# Substitutions in a nanobody against a Sphingomonadaceae DUF1330 protein

The starting design was a 119-residue nanobody (VHH) set against a helical face of its target, a DUF1330 domain-containing protein from Sphingomonadaceae. All structures and outcomes here were computed, and none was tested experimentally.

Target sequence: MAAYLVGAIDVHDAAGYARYRAAAMPLIAALGDVELVSGDDNPLLFEGEAPANHLFILKFPSLDRARAFMESEDYGRCIPIRHASAHTRYIMAMRGPDEP

Starting nanobody: QVQLVESGGGLVQAGGSLRLSCAASGSITRVIYMGWYRQAPGKQRELVAAILPSGSTAYADSVKGRFTISRDNAKNTVYLQMNSLKPGDTAVYYCNLYQRRGDRNVDYWGQGTQVTVSS

Backbone model:
């Protein structure tokens, strides 16, 4: 059952956040089976309050795989870089539908 | 739980130096990083420096080359050496421990120590 890692992040230092992406994206690419579904710096708001100024969705093959990545030492090295450049509203994983 | 105790703040003239210390105690298990944040009046709290268990460090651009984070490997104590201080460094400095606890990552904060840099 696929899992979707959903992030809402208020970026306040674009150059610093670019350094975070440069550190994190190769780790994601090395997994081979994780897809960047979308990343958007200016999502269109139809109703309610925007959760952040940057949203992203990553598709993992399972919740366990998303957890393993988020808890890995390699990703852990990226976390202070993200925290130095942005305020993380949330990063959470949600299960996708598991239909035939 | 986790307790963080800061020390070393104070009043200093521009160009001067201060060294902050933070001792962590309690349930310290899966540390992701320890570090220092600061908050000036009317501004959001921002990361100043972080150090990972591996010894890797990260710094805000505004303090690179002037501030050095270090840790005592025998204790859960981190230090922030602040050199070439500027009035813009005036803020409350908070020690932070970021660790994995169960199914989520959790921040722990000290009480804060005031650093005031006079011109």
């Amino acid at each position: 059952m696929a899992a979707y890692l959903v992030g809402a992040i208020d970026v306040h230092d674009a150059a610093g956040y670019a350094r975070y992406r440069a550190a994190a994206m190769p780790l994601i690419a090395a997994l081979g089976d994780v897809e960047l579904v979308s990343g958007d710096d200016n999502p269109l708001l139809f109703e309610g309050e925007a959760p952040a100024n940057h949203l992203f969705i990553l598709k993992f093959p399972s919740l366990d795989r998303a957890r393993a990545f988020m808890e890995s030492e390699d990703y852990g090295r990226c976390i202070p870089i993200r925290h130095a450049s942005a305020h993380t509203r949330y990063i959470m994983a949600m299960r996708g539908p598991d239909e035939p | 739980q986790v307790q963080l105790v800061e020390s070393g703040g104070g009043l200093v003239q521009a160009g001067g130096s201060l060294r902050l210390s933070c001792a962590a105690s309690g349930s310290i298990t899966r540390v992701i990083y320890m570090g220092w944040y600061r908050q000036a009046p009317g501004k959001q709290r921002e990361l100043v420096a972080a150090i990972l268990p591996s010894g890797s460090t990260a710094y805000a651009d505004s303090v690179k080359g002037r501030f050095t984070i270090s840790r005592d490997n025998a204790k859960n104590t981190v230090y922030l050496q602040m050199n070439s201080l500027k009035p813009g460094d005036t803020a409350v400095y908070y020690c932070n421990l970021y660790q994995r606890r169960g199914d989520r990552n959790v921040d722990y904060w000290g009480q804060g120590t005031q650093v005031t840099v006079s011109s």

Numbering runs sequentially along each chain rather than by an antibody scheme. Target residues are labelled as such, and all others belong to the nanobody.

Tyr33 in CDR1 lay against target Pro80 and His83 and hydrogen-bonded to the histidine. In CDR2, Ala50 met target Pro80, and Leu52 met target Arg77 and Pro80. Framework Leu47 covered target Pro80, His83 and Ala84, while Tyr98 in CDR3 rested on target Ile79 and His83. Arg30 and Arg100 formed salt bridges with target Glu71. Asp61 paired with target Arg19, although Asp61 and Lys64 each also sat near a like charge.

## Round 1: Tyr33Asn

Tyr33Asn was predicted to destabilize the complex severely. The tyrosine had covered target Pro80 and His83, and without it the nanobody could not be placed reliably. Asparagine can hydrogen-bond, but probably lacked the reach and surface to replace the ring.

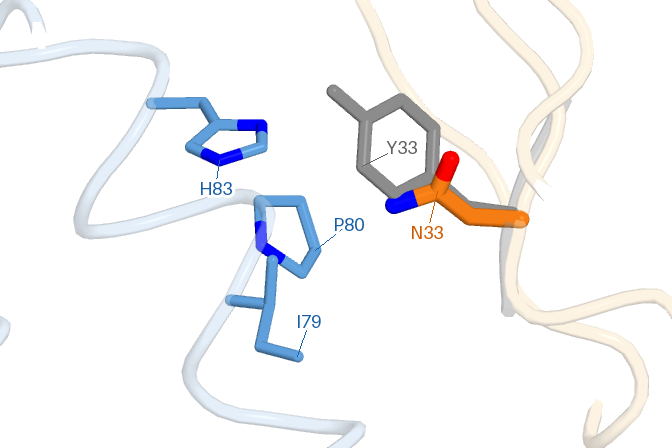
Tyr33Asn overlaid on the earlier pose, with the old side chain gray, the new one orange, and target Ile79, Pro80 and His83 blue. Here and below, any dashes link polar atoms that lie close in one sampled model; the discussion ignores those that don't recur across predictions.

## Round 2: Ile32Phe

With Ile32Phe, predicted recognition of the target deteriorated sharply. Ile32 in CDR1 had only grazed target Gly76 and Ile79. A larger ring might have filled that space, but no dependable pose emerged, and the contacts did not explain why.

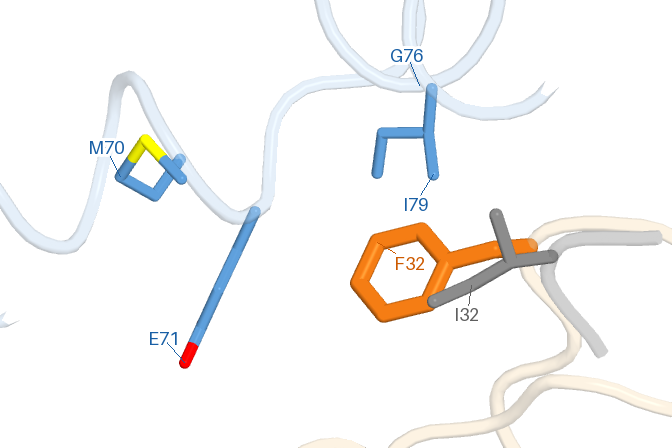
Ile32Phe beside target Met70, Glu71, Gly76 and Ile79.

## Round 3: Thr29Ser and Val31Ile

Thr29Ser with Val31Ile roughly matched the working design in the predictions. Neither CDR1 position touched the target consistently before or after these conservative changes. The starting sequence remained the working design.

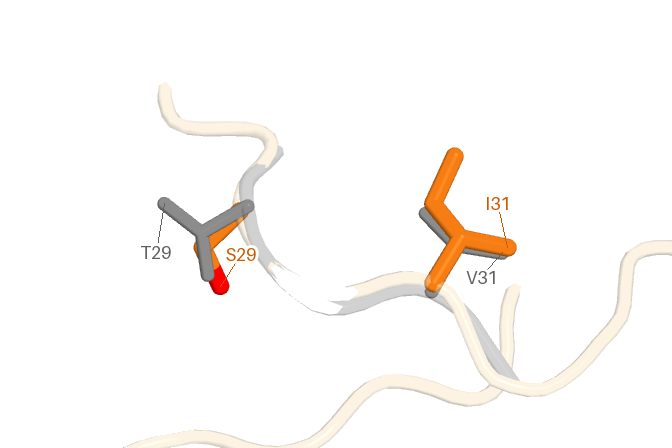
Thr29Ser and Val31Ile, with no target residue near enough to be drawn.

## Round 4: Ile32His and Leu52Tyr

Ile32His with Leu52Tyr left the modelled complex much less stable. Ile32 had skimmed the target, and Leu52 had fitted against target Arg77 and Pro80. Both became more polar rings, and the pose turned uncertain, so either could have been responsible.

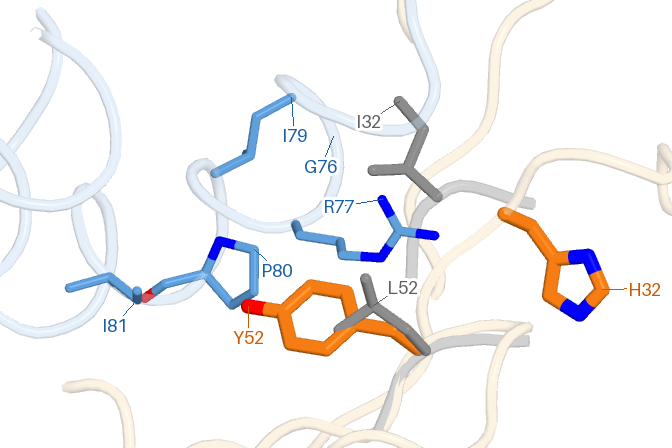
Leu52Tyr and Ile32His overlaid on the earlier pose, near target Gly76, Arg77, Ile79, Pro80 and Ile81.

## Round 5: Ile32Phe and Ala58Phe

When Ile32Phe and Ala58Phe were made together, predicted recognition improved. Phe32 lay against target Glu71 and Ile79. In CDR2, where Ala58 had just brushed target Pro80, Phe58 spread over target Pro80, Ile81 and Ala84, a nonpolar patch well suited to a ring. Tyr33 also reached target Ile79, though Arg100 came near the like charge of target Arg67.

Since Ile32Phe alone had fared badly, Phe58 may have secured a pose in which Phe32 could contribute. Both entered the working design.

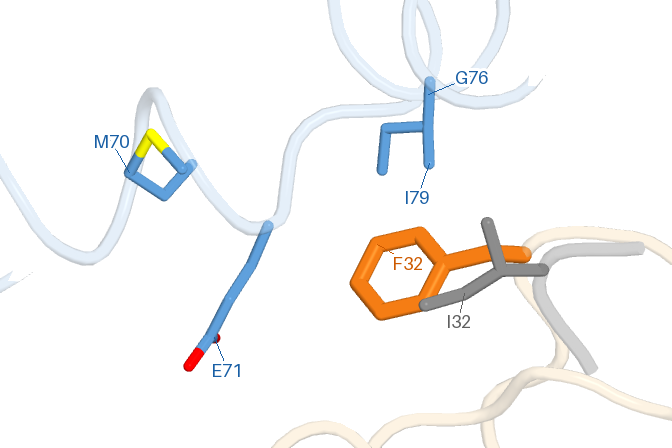
Ile32Phe in the double variant, beside target Met70, Glu71, Gly76 and Ile79.

## Round 6: Gln99Leu and Asp103Glu

The CDR3 pair Gln99Leu and Asp103Glu outperformed the working design in the predictions. Position 99 made no lasting target contact either way. Asp103 had made none either, but glutamate, one methylene longer, formed a salt bridge with target Arg67. That reach was the likelier explanation, though the substitutions were not tested separately. Both were carried forward.

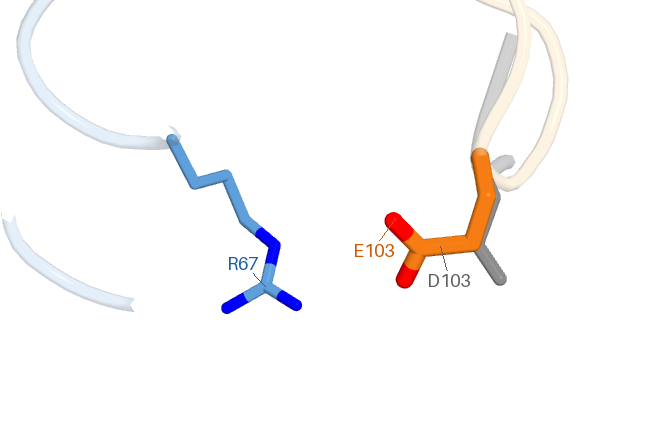
Asp103Glu beside target Arg67.

## Round 7: Tyr33Trp and Phe58Leu

Tyr33Trp with Phe58Leu was computed to destabilize the complex greatly. The original rings had together covered target Ile79, Pro80, Ile81, His83 and Ala84, and the variant had no trustworthy placement. Tryptophan may have been too bulky, leucine too small, or both.

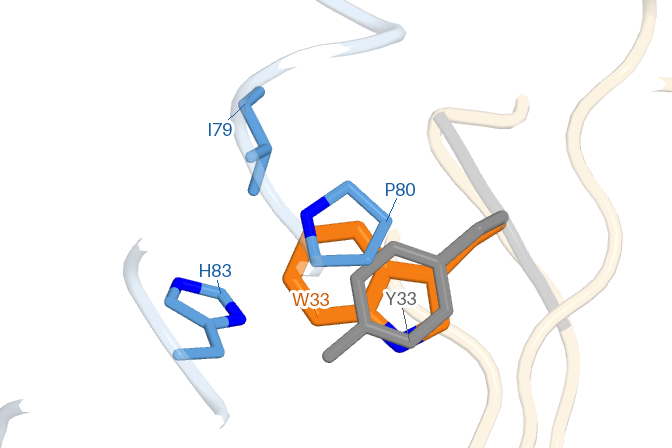
Tyr33Trp overlaid on the earlier pose, near target Ile79, Pro80 and His83.

## Round 8: Leu52Phe and Pro53Arg

Once Leu52Phe and Pro53Arg were introduced, modelled recognition fell steeply. Leu52 had leaned on target Arg77, while Pro53 had no regular contact. With no reliable pose to inspect, crowding at 52, loss of proline's hold on the CDR2 backbone, and repulsion from target Arg77 all remained possible.

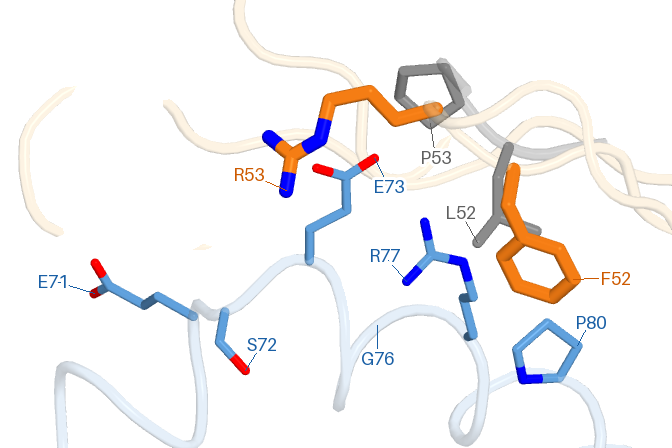
Leu52Phe and Pro53Arg overlaid on the earlier pose, near target Glu71, Ser72, Glu73, Gly76, Arg77 and Pro80.

## Round 9: Tyr33Phe and Tyr98Arg

Tyr33Phe with Tyr98Arg fell far short of the working design in the predictions. Both tyrosines had rested on target Ile79 and His83, and the variant's position was unresolved. Phenylalanine lacks the hydroxyl available for bonding to target His83, and arginine brought charge to a largely nonpolar contact. Their effects could not be separated.

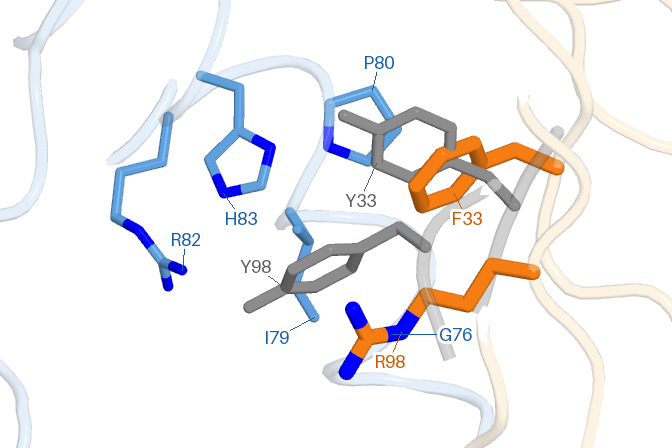
Tyr33Phe and Tyr98Arg near target Gly76, Ile79, Pro80, Arg82 and His83.

## Round 10: Tyr33Trp and Ala50Pro

The expected effect of Tyr33Trp with Ala50Pro was a much less stable complex. Tyr33 and Ala50 had both touched target Pro80, and no convincing pose survived their replacement. Tryptophan may have crowded that spot, while proline, which lacks a backbone NH, could have disturbed the strand leading into CDR2.

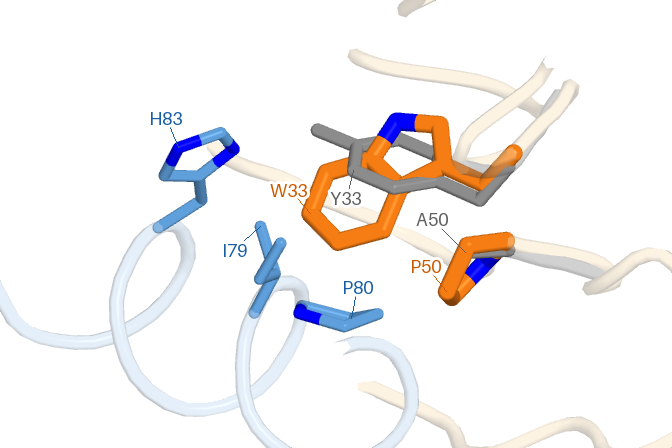
Tyr33Trp and Ala50Pro overlaid on the earlier pose, near target Ile79, Pro80 and His83.

## Round 11: Asn105Tyr

With Asn105Tyr, predicted recognition improved. Asn105 in CDR3 had made no persistent contact, whereas tyrosine settled against target Met70 and Glu71 and hydrogen-bonded to the glutamate. A ring with a polar tip plausibly suited this pairing of a greasy side chain and an acid. Tyr105 joined the working design.

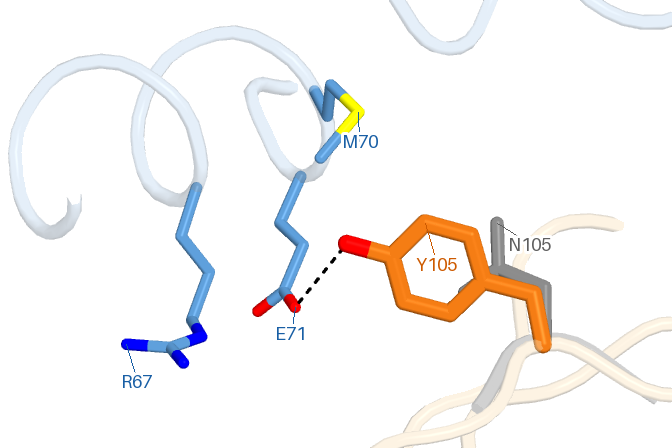
Asn105Tyr beside target Arg67, Met70 and Glu71.

## Round 12: Phe32Val and Arg100Leu

Phe32Val with Arg100Leu underperformed the working design in the predictions. Val32 kept target Ile79 but lost target Glu71. Leu100 still touched that glutamate and removed the like charge near target Arg67, but gave up the salt bridge. Tyr105 shifted from target Glu71 to target Ile79 and a hydrogen bond with the backbone of target Met70, and Tyr33 lost target Ile79. The thinner contacts around the glutamate apparently outweighed any relief from repulsion.

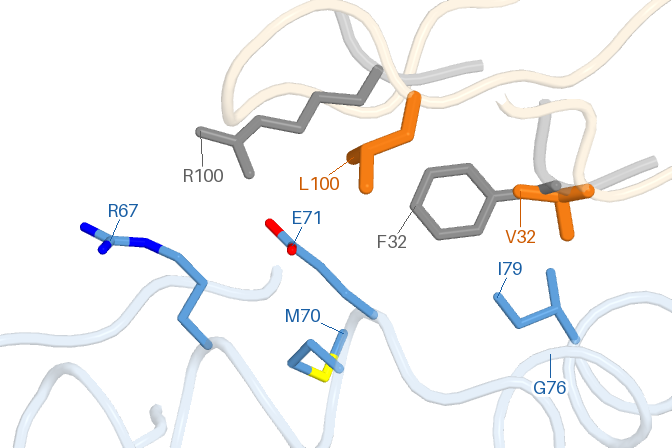
Phe32Val and Arg100Leu near target Arg67, Met70, Glu71, Gly76 and Ile79.

## Round 13: Tyr98Val and Tyr105Met

Tyr98Val with Tyr105Met strongly destabilized the predicted complex. Val98 no longer reached target Ile79 or His83. Met105 touched target Ile79 instead of target Met70 and Glu71, without the tyrosine's hydrogen bond. Phe32 also lost target Glu71. Arg100 was no longer close to target Arg67, but that evidently did not compensate for losing both rings.

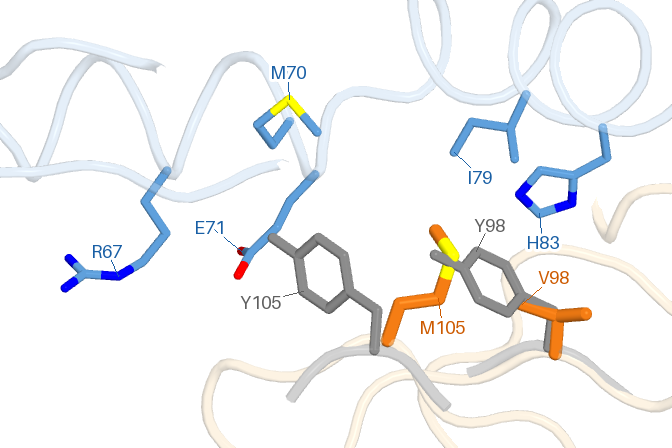
Tyr105Met and Tyr98Val near target Arg67, Met70, Glu71, Ile79 and His83.

## Round 14: Phe32His

After Phe32His, computed recognition deteriorated greatly. Phenylalanine had pressed against target Glu71 and Ile79, while histidine only skimmed those residues and target Met70 and Gly76. Tyr33 lost target Ile79, and Tyr105 traded target Glu71 for a hydrogen bond to the backbone of target Met70. In this background, the larger, nonpolar ring seemed to support its neighbours as well as make contacts itself.

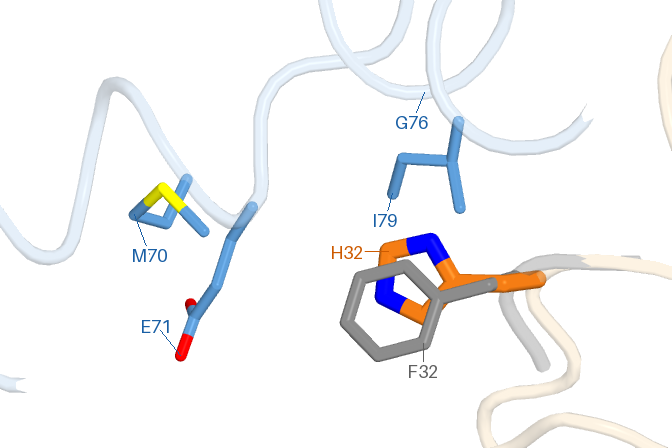
Phe32His beside target Met70, Glu71, Gly76 and Ile79.

## Round 15: Tyr33Gln and Ser54Ile

Tyr33Gln with Ser54Ile was predicted to perform far below the working design. Tyr33 had spanned target Ile79, Pro80 and His83, and Ser54 in CDR2 had sat against target Glu73. The variant could not be positioned with confidence. Losing the ring may have sufficed, as in round 1, though isoleucine was also an unlikely partner for an acid.

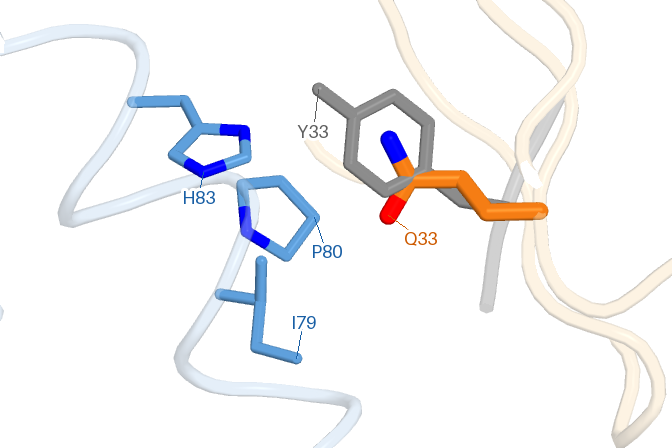
Tyr33Gln overlaid on the earlier pose, near target Ile79, Pro80 and His83.

## Round 16: Phe58Leu and Glu103Asp

Phe58Leu with Glu103Asp made the modelled complex far less stable. Leu58 kept target Ile81 but lost target Pro80 and Ala84, and Asp103 no longer bridged to target Arg67. Ser54 gained a hydrogen bond to target Glu73, but Ser56 lost target Arg77 and Tyr105 lost its hydrogen bond to target Glu71. Both substitutions preserved chemical character while trimming the side chain, which suggested that size mattered at one or both positions.

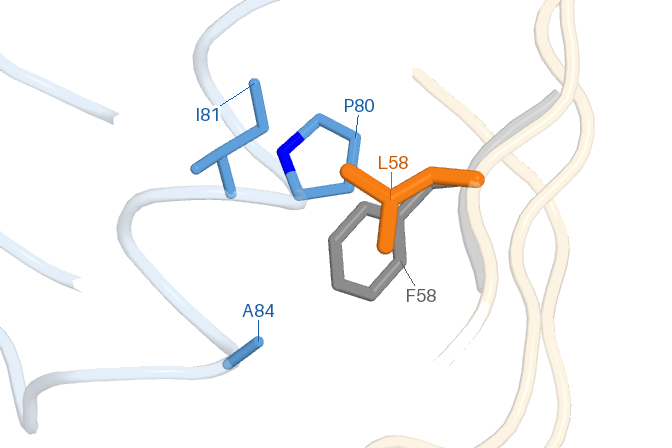
Phe58Leu beside target Pro80, Ile81 and Ala84.

## Round 17: Tyr105Asp

With Tyr105Asp, expected recognition dropped sharply. The contacts with target Met70 and Glu71 vanished, including the hydrogen bond, and Ser56 lost target Arg77. Like the original asparagine, aspartate was probably too short, and its charge may also have been repelled by target Glu71.

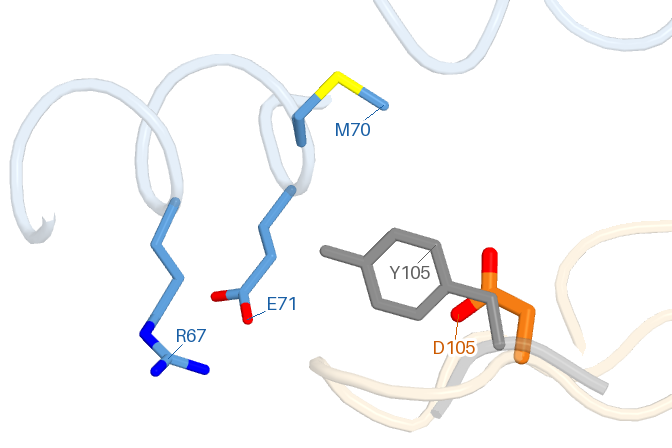
Tyr105Asp near target Arg67, Met70 and Glu71.

## Round 18: Tyr33Leu and Phe58Tyr

Tyr33Leu with Phe58Tyr trailed the working design by a wide margin in the predictions. The original rings had both met target Pro80, and the variant found no credible pose. Leucine could not supply the hydrogen bond to target His83, while Tyr58 added a hydroxyl at a nonpolar patch. Because position 33 changed too, this said little about Tyr58 itself.

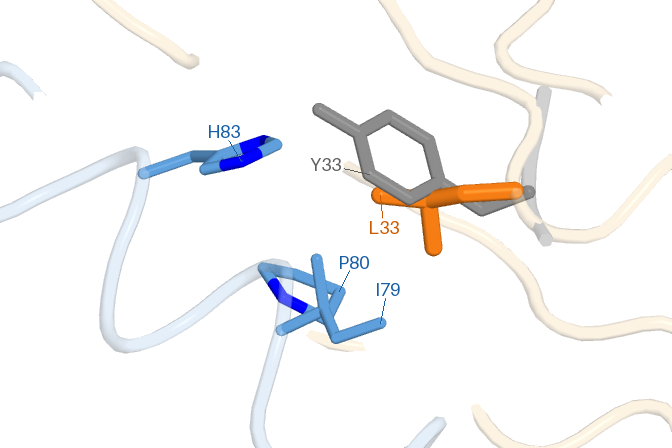
Tyr33Leu overlaid on the earlier pose, near target Ile79, Pro80 and His83.

## The resulting design

The best design was the one from round 11, carrying Ile32Phe, Ala58Phe, Gln99Leu, Asp103Glu and Asn105Tyr. It was predicted to be far better than the start, with a confidently modelled interface.

Final nanobody: QVQLVESGGGLVQAGGSLRLSCAASGSITRVFYMGWYRQAPGKQRELVAAILPSGSTFYADSVKGRFTISRDNAKNTVYLQMNSLKPGDTAVYYCNLYLRRGERYVDYWGQGTQVTVSS

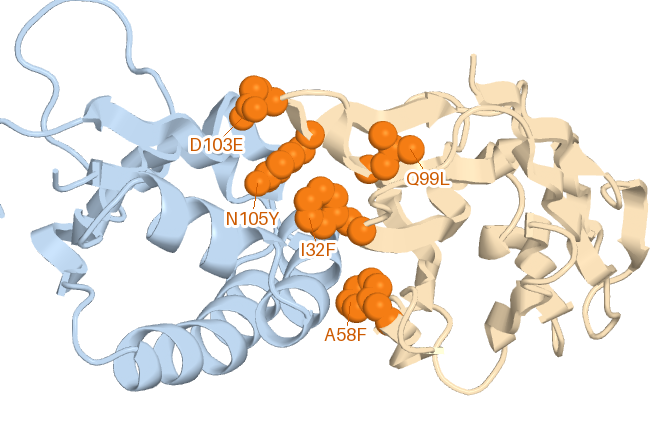
The whole final complex, with the target pale blue, the nanobody pale orange, and side chains that differ from the start as orange spheres.

## What this target wants from a binder

The predictions favored aromatic cover over the target's helical patch from Ile79 to Ala84. Tyr33 was central, meeting target Ile79, Pro80 and His83 and hydrogen-bonding to the last. Every variant replacing it lost a reliable pose, although only asparagine was tested alone. Tyr98 shared target Ile79 and His83, while Phe58 covered target Pro80, Ile81 and Ala84. Leu47, Ala50 and Leu52 supplied smaller nonpolar contacts alongside.

Around target Met70 and Glu71, the models favored tyrosine at 105, offering both a ring and a hydrogen bond, next to phenylalanine at 32. Phe32 depended on context, appearing in improved designs only with Phe58. At the edges, the preferred design paired opposite charges: Arg100 with target Glu71, Asp61 with target Arg19, and the longer acid Glu103 with target Arg67.

The predictions argued against shrinking the interface rings, against histidine at 32, and against aspartate at 105. Extra bulk at 33 or 52 and proline at 50 also appeared only in poor variants, though always with another substitution. Conservative changes at 29 and 31, which lacked steady target contacts, made little predicted difference.